The target is the putative Se/S carrier protein-like domain-containing protein from a Clostridiales bacterium.

Target sequence: MKNNLILLRSITYAYKARDYLSRRGINVSVMRTPAAFTKCGCGYSIRVRQDAELVAEMLERIGIKVVGIERVD

Starting nanobody, numbered sequentially along the chain: QVQLQESGGGLVQPGGSLRLSCIASGRIGDNWVVGWFRQVPGKERTFVSGIGWVDGDEYYVNSVKGRFTISRDRAKNTVYLQMNSLKPEDTAVYYCAAIDLSLNIKYWGQGTQVTVSS

Predicted structure:
Amino acid sequence: MKNNLILLRSITYAYKARDYLSRRGINVSVMRTPAAFTKCGCGYSIRVRQDAELVAEMLERIGIKVVGIERVD
Amino acid sequence: QVQLQESGGGLVQPGGSLRLSCIASGRIGDNWVVGWFRQVPGKERTFVSGIGWVDGDEYYVNSVKGRFTISRDRAKNTVYLQMNSLKPEDTAVYYCAAIDLSLNIKYWGQGTQVTVSS
């Protein structure tokens, strides 16, 4: 089962993303971005098991800029 | 349980247009997204576009924004993808998908080939 990190710039956006996704039935974890991926200036991430591109697009629609998507396990 | 059937794929020249249709049999839940994924041989299926079944919110990956338009007709249990300004990079098998967001369950169609080639 694949996990994806959606990389975000701030904890405020990460919690907004989590709350929004939860209302749509998508449960995610907020975490600090692992050091391997912090080159983008993205200190916080949400971990999703769902389709990361769909989730990223849902977030962009409500004004949350997605900095990147990384696969992890 | 939902069953999905795609139609409308084919061969077109670059710059051309196609309209994909997906008819569902069975009930589509209020919180579901229905839409399209595509797959190139040797790669996994990737999201293309989706529409919230009740709220009508439209989602598009950046590579198709401005060129593809998704819509649905709830009375006919059907989702459409209008694909304009097609590029060779759009060549793939397109799968209709209905996504139960609450259960994280996807129901898939059988796929329809879209080929953009000179």

Every structure and effect described here is predicted, and none rests on a binding measurement.

## Val54→Ile and Ser102→Arg

The binder's Val54, in CDR2, has no stable contact with the target, and Ser102, in CDR3, only grazes the target's Arg24 and Gly25. For predicted binding, the pair is about neutral, so the starting design remains the reference. Ile54 also finds no partner and Arg102 just brushes Gly25, so the added bulk apparently goes unused.

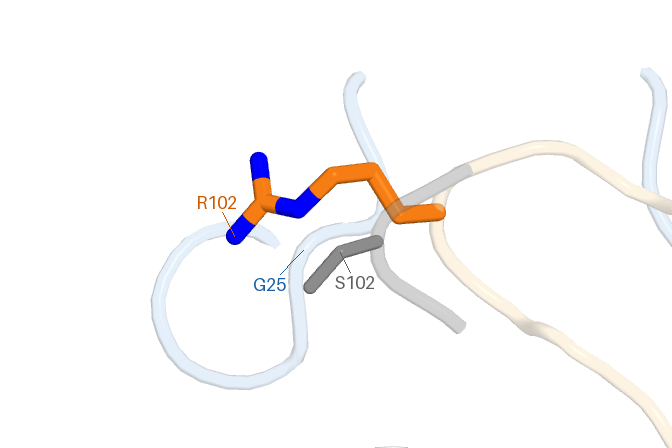
Ser102→Arg beside the target's Gly25, with the old side chain gray, the new one orange and target residues blue. Here and below, any dashes link polar atoms that lie close in one sampled model; the discussion ignores those that don't recur across predictions.

## Trp32→Phe and Glu58→Pro

Trp32, in CDR1, makes no lasting contact, while Glu58, in CDR2, lightly touches the target's Arg61. These mutations are expected to raise affinity, and the variant becomes the reference. The contacts are essentially unchanged and do not explain the gain. Proline might stiffen CDR2, but neither mutation is tested alone.

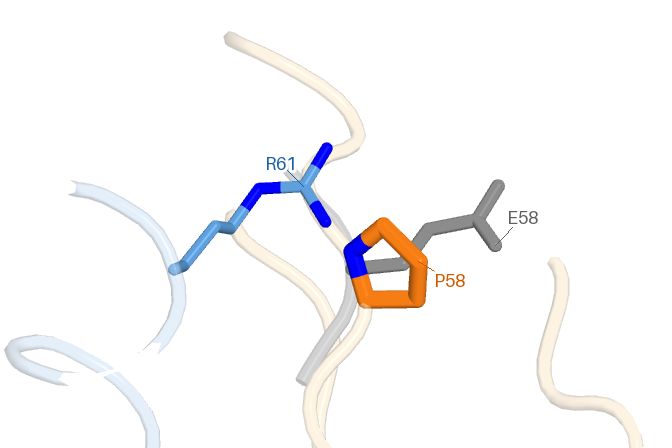
Glu58→Pro near the target's Arg61.

## Val33→Leu and Leu101→Phe

Val33, in CDR1, rests against the target's Leu54. Leu101, in CDR3, lies on the target's Ile26 and has a backbone hydrogen bond to its Gln50. Set against the reference, this variant is predicted to bind far more weakly, and it is dropped.

Leu33 still meets Leu54, and Phe101 spreads over the target's Gly25, Ile26 and Met58 but lacks the backbone bond. The binder's Lys106 gains a hydrogen bond to Gln50, while its Asn104 loses one. Also gone are the binder's Asn31 bond to the Arg24 backbone and its Glu44 salt bridge to the target's Lys2. In this setting, the larger side chains may be pushing polar partners out of register.

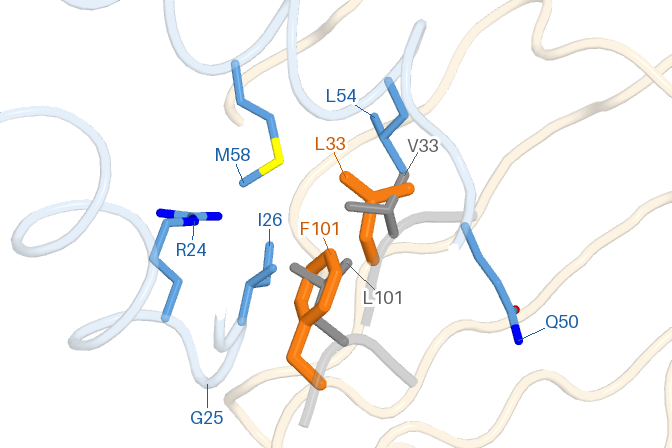
Leu101→Phe and Val33→Leu with the target's Arg24, Gly25, Ile26, Gln50, Leu54 and Met58.

## Ser102→Arg

Here Ser102, at the fringe of the target's Arg24 and Gly25, changes alone. With arginine, modelled binding weakens, and the reference stays. Arg102 settles against Gly25 but gains no hydrogen bond or salt bridge, which may leave its charge uncompensated near the target's positive Arg24.

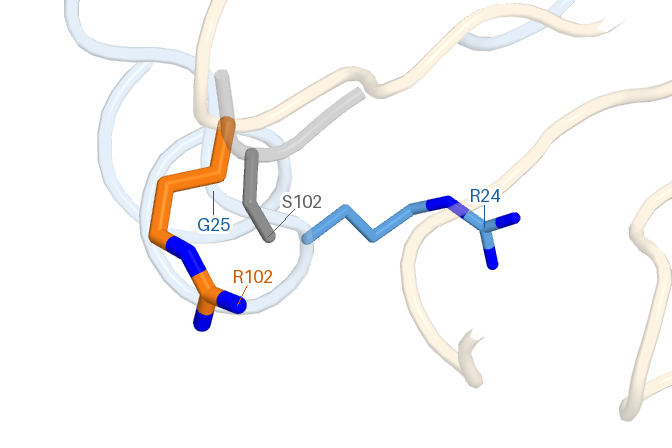
Ser102→Arg next to the target's Arg24 and Gly25.

## Asp55→Ser, Asp57→Leu, Leu101→Phe and Ser102→Phe

In CDR2, Asp55 skims the target's Arg24, and Asp57 lies against its Arg61 in a salt bridge. In CDR3, Leu101 meets the target's Ile26 and Gln50, and Ser102 grazes Arg24 and Gly25. Predicted binding deteriorates sharply after these mutations, which are discarded. No reliable complex emerges. Removing both aspartates from opposite an arginine-rich surface is a plausible cause, though the CDR3 changes could contribute.

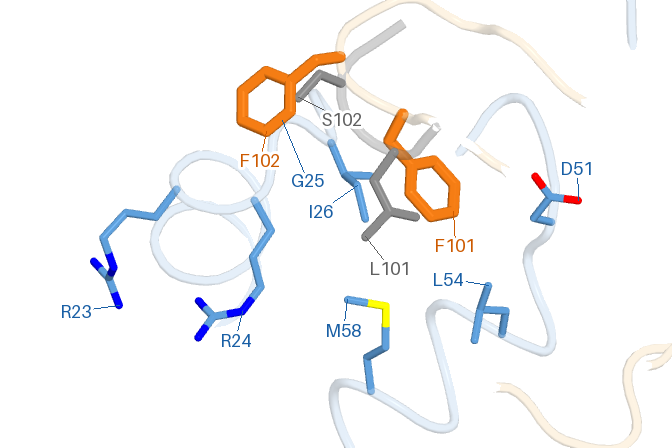
Leu101→Phe and Ser102→Phe with the target's Arg23, Arg24, Gly25, Ile26, Leu54 and Met58.

## Tyr59→His

Tyr59, in CDR2, lies along a target helix, across Leu54, Glu57, Met58 and Arg61. The histidine variant is predicted to engage the target far less strongly than the reference, and is set aside. It cannot be placed with confidence. A smaller, more polar ring probably covers this partly hydrophobic patch poorly.

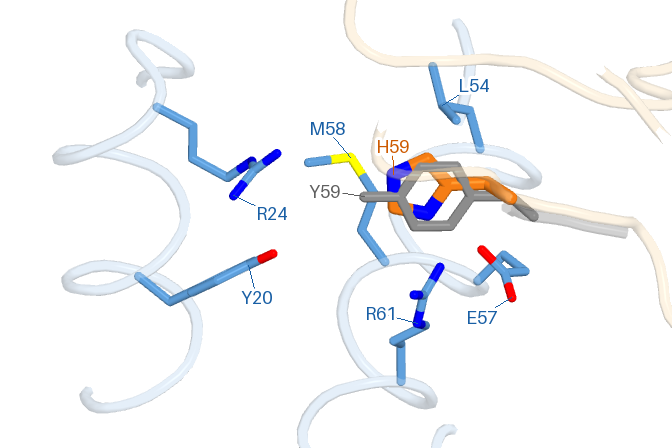
Tyr59→His with the target's Leu54, Glu57, Met58 and Arg61.

## Asp57→Tyr

The binder's Asp57 both leans on the target's Arg61 and pairs with its charge. For predicted binding, tyrosine here is beneficial, and this variant is the new reference.

Tyr57 keeps the packing, and Arg61 finds other polar partners: a salt bridge from the binder's Asp55 and a hydrogen bond from its Tyr59. An aromatic ring suits arginine's long, flat-ended side chain, so the likely gain is better cover for Arg61 with its charge still satisfied.

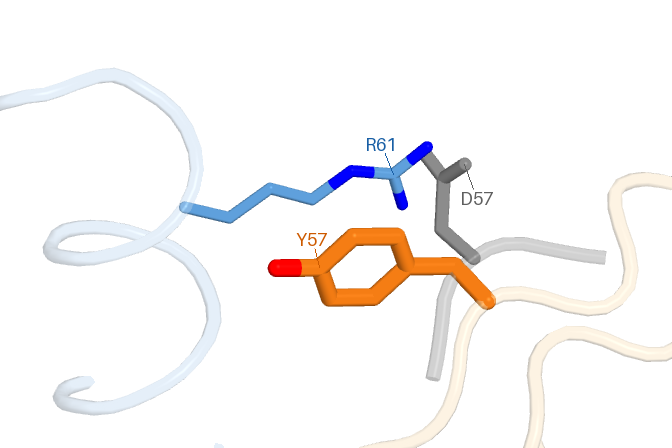
Asp57→Tyr against the target's Arg61.

## Asp55→Tyr, Tyr57→Asp, Leu101→Trp and Lys106→Arg

Asp55 and Tyr57 hold the target's Arg61, Leu101 sits on its Ile26, and Lys106, in CDR3, forms a salt bridge with its Asp51. These mutations are expected to lower affinity greatly and are not kept.

Tyr55 and Asp57 now face the target's Arg24, while the binder's Tyr59 hydrogen-bonds to the target's Tyr20. Trp101 reaches across Ile26, Gln50, Asp51 and Val55, and Arg106 keeps the Asp51 bridge. The binder loses Asn31's bond to the Arg24 backbone, Glu44's bridge to the target's Arg71 and Phe47's contact with its Glu53. The pose appears to have shifted, giving up more than it gains.

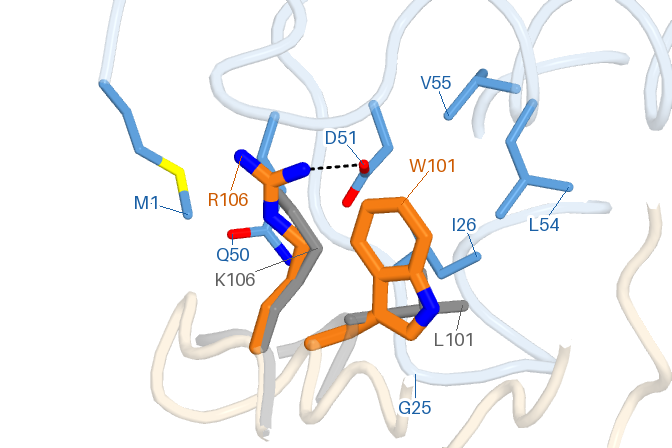
Leu101→Trp and Lys106→Arg near the target's Ile26, Gln50, Asp51 and Val55, with the old binder laid onto the new pose.

## Tyr59→Ile

The binder's Tyr59 spans the target helix from Leu54 to Arg61 and now hydrogen-bonds to Arg61 too. Relative to the reference, the isoleucine variant is computed to bind much more weakly, so tyrosine stays. The model finds no convincing pose. Hydrophobicity alone seems insufficient, as isoleucine has neither the flat ring nor the hydroxyl.

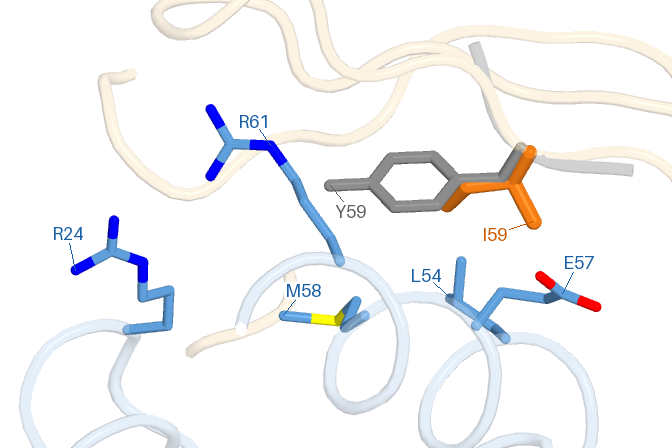
Tyr59→Ile with the target's Leu54, Glu57, Met58 and Arg61.

## Asp55→Ser and Asn104→His

Asp55 pairs with the target's Arg61, and Asn104, in CDR3, rests against its Gln50. With these mutations, predicted binding weakens markedly, and both are dropped. Ser55 hardly reaches Arg61, and His104 leaves Gln50 to hydrogen-bond to the target's Gly25 backbone. The lost salt bridge is a natural suspect, but the two effects cannot be separated.

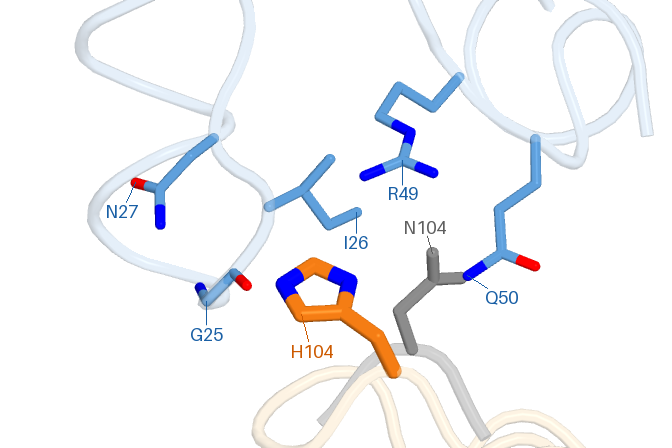
Asn104→His near the target's Gly25, Ile26 and Gln50.

## Asn31→Tyr

Asn31, in CDR1, hydrogen-bonds to the backbone of the target's Arg24. Modelled binding deteriorates greatly after this mutation, so asparagine is retained. Tyr31 makes no persistent contact. The short amide probably fits a geometry that the long ring cannot, and nothing replaces the bond.

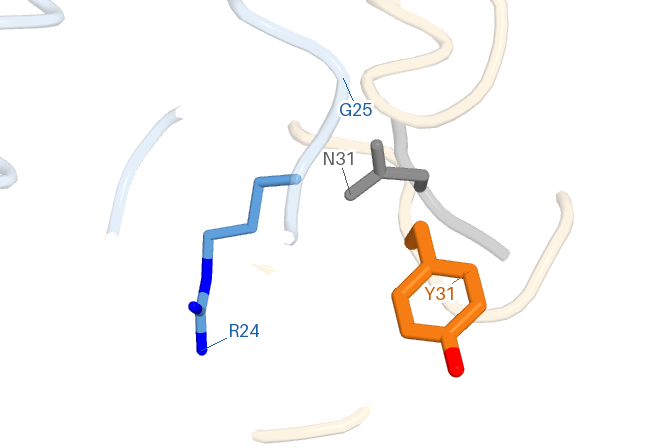
Asn31→Tyr beside the target's Arg24 and Gly25.

## Asp55→Gln, Tyr57→Gln, Tyr59→Gln and Leu101→Tyr

The three CDR2 residues surround the target's Arg61, and Leu101 covers its Ile26. This variant is expected to engage the target much less strongly than the reference and goes no further. Its placement is uncertain. Glutamines can hydrogen-bond, but they supply neither the charge nor the rings that Arg61 seems to prefer.

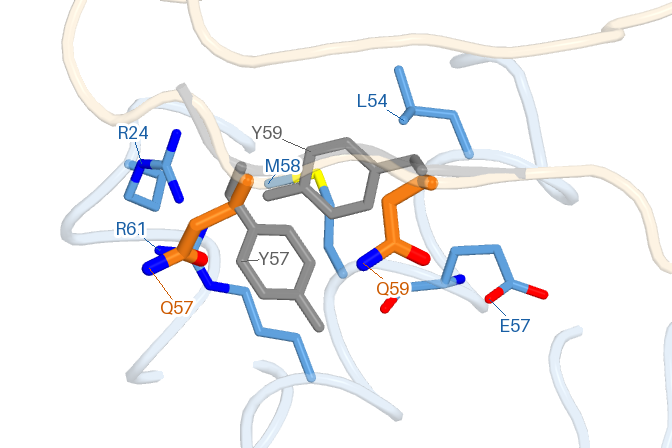
Tyr59→Gln and Tyr57→Gln near the target's Leu54, Glu57, Met58 and Arg61, with the variant laid onto the earlier design's pose.

## Tyr59→Phe

This mutation removes only the hydroxyl from the binder's Tyr59, which lies on the target helix and bonds to Arg61. For predicted binding, it is strongly detrimental, and the reference stands. Phe59 still touches the target's Leu54, Glu57, Met58 and Arg61, but the hydrogen bond is gone. Taken with histidine and isoleucine, this suggests that the site needs both the ring and its polar tip.

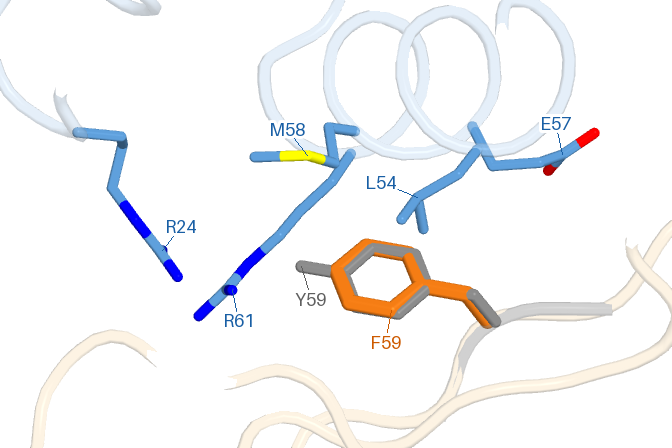
Tyr59→Phe with the target's Leu54, Glu57, Met58 and Arg61.

## Ser102→Val

The binder's Ser102 has only glancing contact with the target's Arg24 and Gly25. Valine here is expected to lower affinity and is not adopted. It touches the same residues just as lightly, but the binder's Asn31 loses its bond to the Arg24 backbone. The branched side chain may disturb this edge while offering nothing in return.

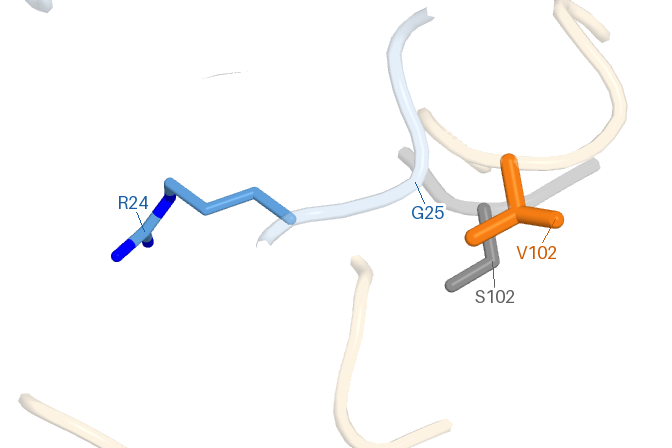
Ser102→Val next to the target's Arg24 and Gly25.

## Asp55→Gly, Tyr57→Lys, Leu101→Arg and Lys106→Glu

Asp55 and Tyr57 engage the target's Arg61, Leu101 its Ile26, and Lys106 its Asp51. Compared with the reference, the variant is predicted to bind far more weakly, and it is abandoned. No trustworthy arrangement is found. In the reference pose, lysine would face Arg61, glutamate would face Asp51 and arginine would sit on hydrophobic Ile26, so several mismatches probably add up.

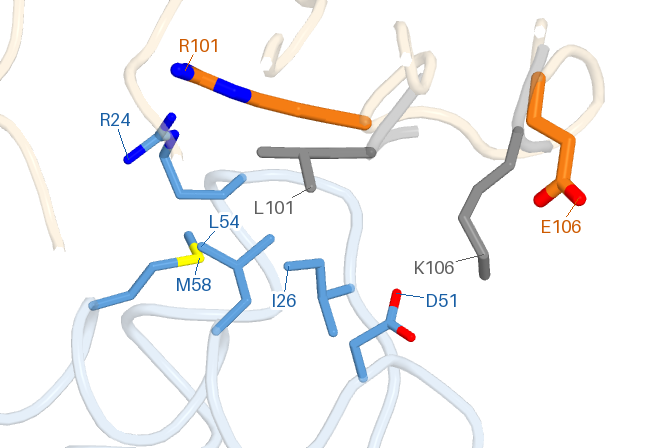
Leu101→Arg and Lys106→Glu near the target's Arg24, Ile26 and Asp51, with the variant laid onto the earlier design's pose.

## Val33→Leu, Leu101→Phe, Ser102→Arg and Ile105→Val

Val33 touches the target's Leu54, Leu101 lies on its Ile26, and Ser102 brushes Arg24 and Gly25. Ile105, in CDR3, has no regular partner. With these mutations, predicted binding improves, and the variant becomes the reference.

Phe101 now lies against Arg24 with a backbone hydrogen bond to it, and Arg102 rests on Gly25 with a backbone bond to the target's Gln50. Leu33 only skims the target's Leu54 and Met58, and Val105 stays off the interface. The binder's Ile99 takes up contact with Leu54 as Tyr59 leaves it. Its Phe47 trades the target's Glu53 for packing and a backbone bond with Asp51, and Asn31 loses its bond to Arg24.

CDR3 appears to have reseated, with Phe101 perhaps standing in for Asn31. Three of these mutations were in variants that fared worse earlier, so the benefit probably depends on the combination, or on the Tyr57 now present.

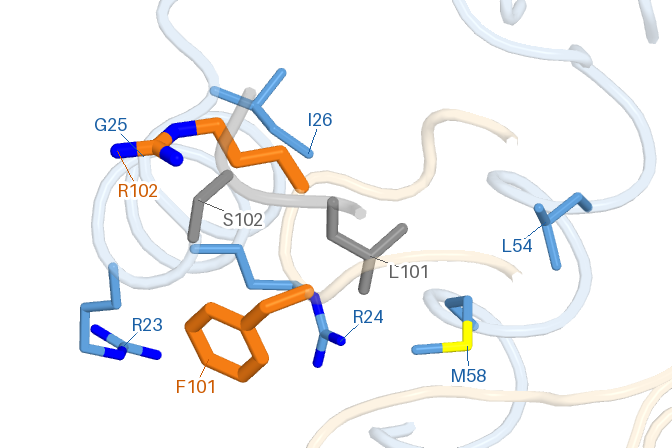
Leu101→Phe and Ser102→Arg with the target's Arg24, Gly25, Ile26, Leu54 and Met58.

## Gly29→Ser, Val54→Tyr, Tyr57→Asp and Val105→Ile

Of these binder residues, only Tyr57 holds a steady contact, with the target's Arg61. Predicted binding deteriorates steeply after the mutations, and none is kept. The complex is no longer well defined. Undoing the favorable Tyr57 likely contributes, though the other changes could alter loop shape.

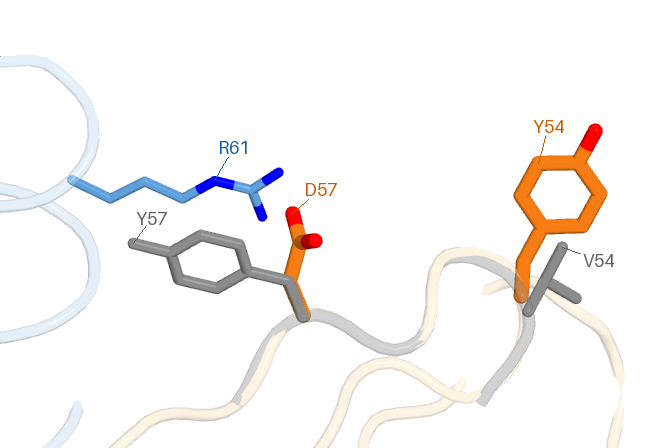
Tyr57→Asp and Val54→Tyr with the target's Arg61, the variant laid onto the earlier design's pose.

## What the target wants

The best design carries Trp32→Phe, Val33→Leu, Asp57→Tyr, Glu58→Pro, Leu101→Phe, Ser102→Arg and Ile105→Val. It is predicted to bind far better than the start, with a confidently modelled interface.

Final sequence: QVQLQESGGGLVQPGGSLRLSCIASGRIGDNFLVGWFRQVPGKERTFVSGIGWVDGYPYYVNSVKGRFTISRDRAKNTVYLQMNSLKPEDTAVYYCAAIDFRLNVKYWGQGTQVTVSS

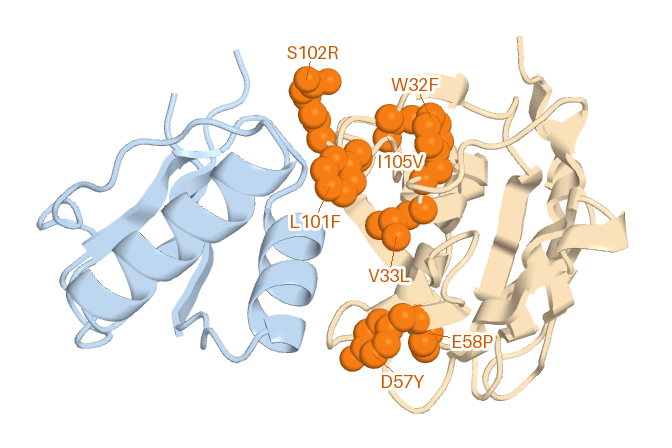
The final complex, with the target pale blue, the binder pale orange and side chains that differ from the start as orange spheres.

The predictions favor a CDR2 built around the target's Arg61, with an acid at binder position 55, a tyrosine at 57 for packing, and above all Tyr59, which hydrogen-bonds to Arg61 while covering Glu57 and Met58.

In CDR3, they favor hydrophobic Ile99 and Leu103 against the target's Leu54, Ile26 and Met58, and polar Asn104 at its Gln50. Phe101 and Arg102 add packing and backbone bonds at Arg24, Gly25 and Gln50, but are favored only within the final combination.

The framework contributes too, though it was never varied. The binder's Phe37, Phe47 and Val61 cover the target's Asp51, Leu54 and Glu53, while its Glu44 and Lys65 pair with the target's Arg71 and Glu57.

The predictions argue against replacing Tyr59, stripping the acid from CDR2, putting like charges face to face, enlarging position 102 on its own, or giving up the hydrogen bond to the target's Arg24 without a substitute.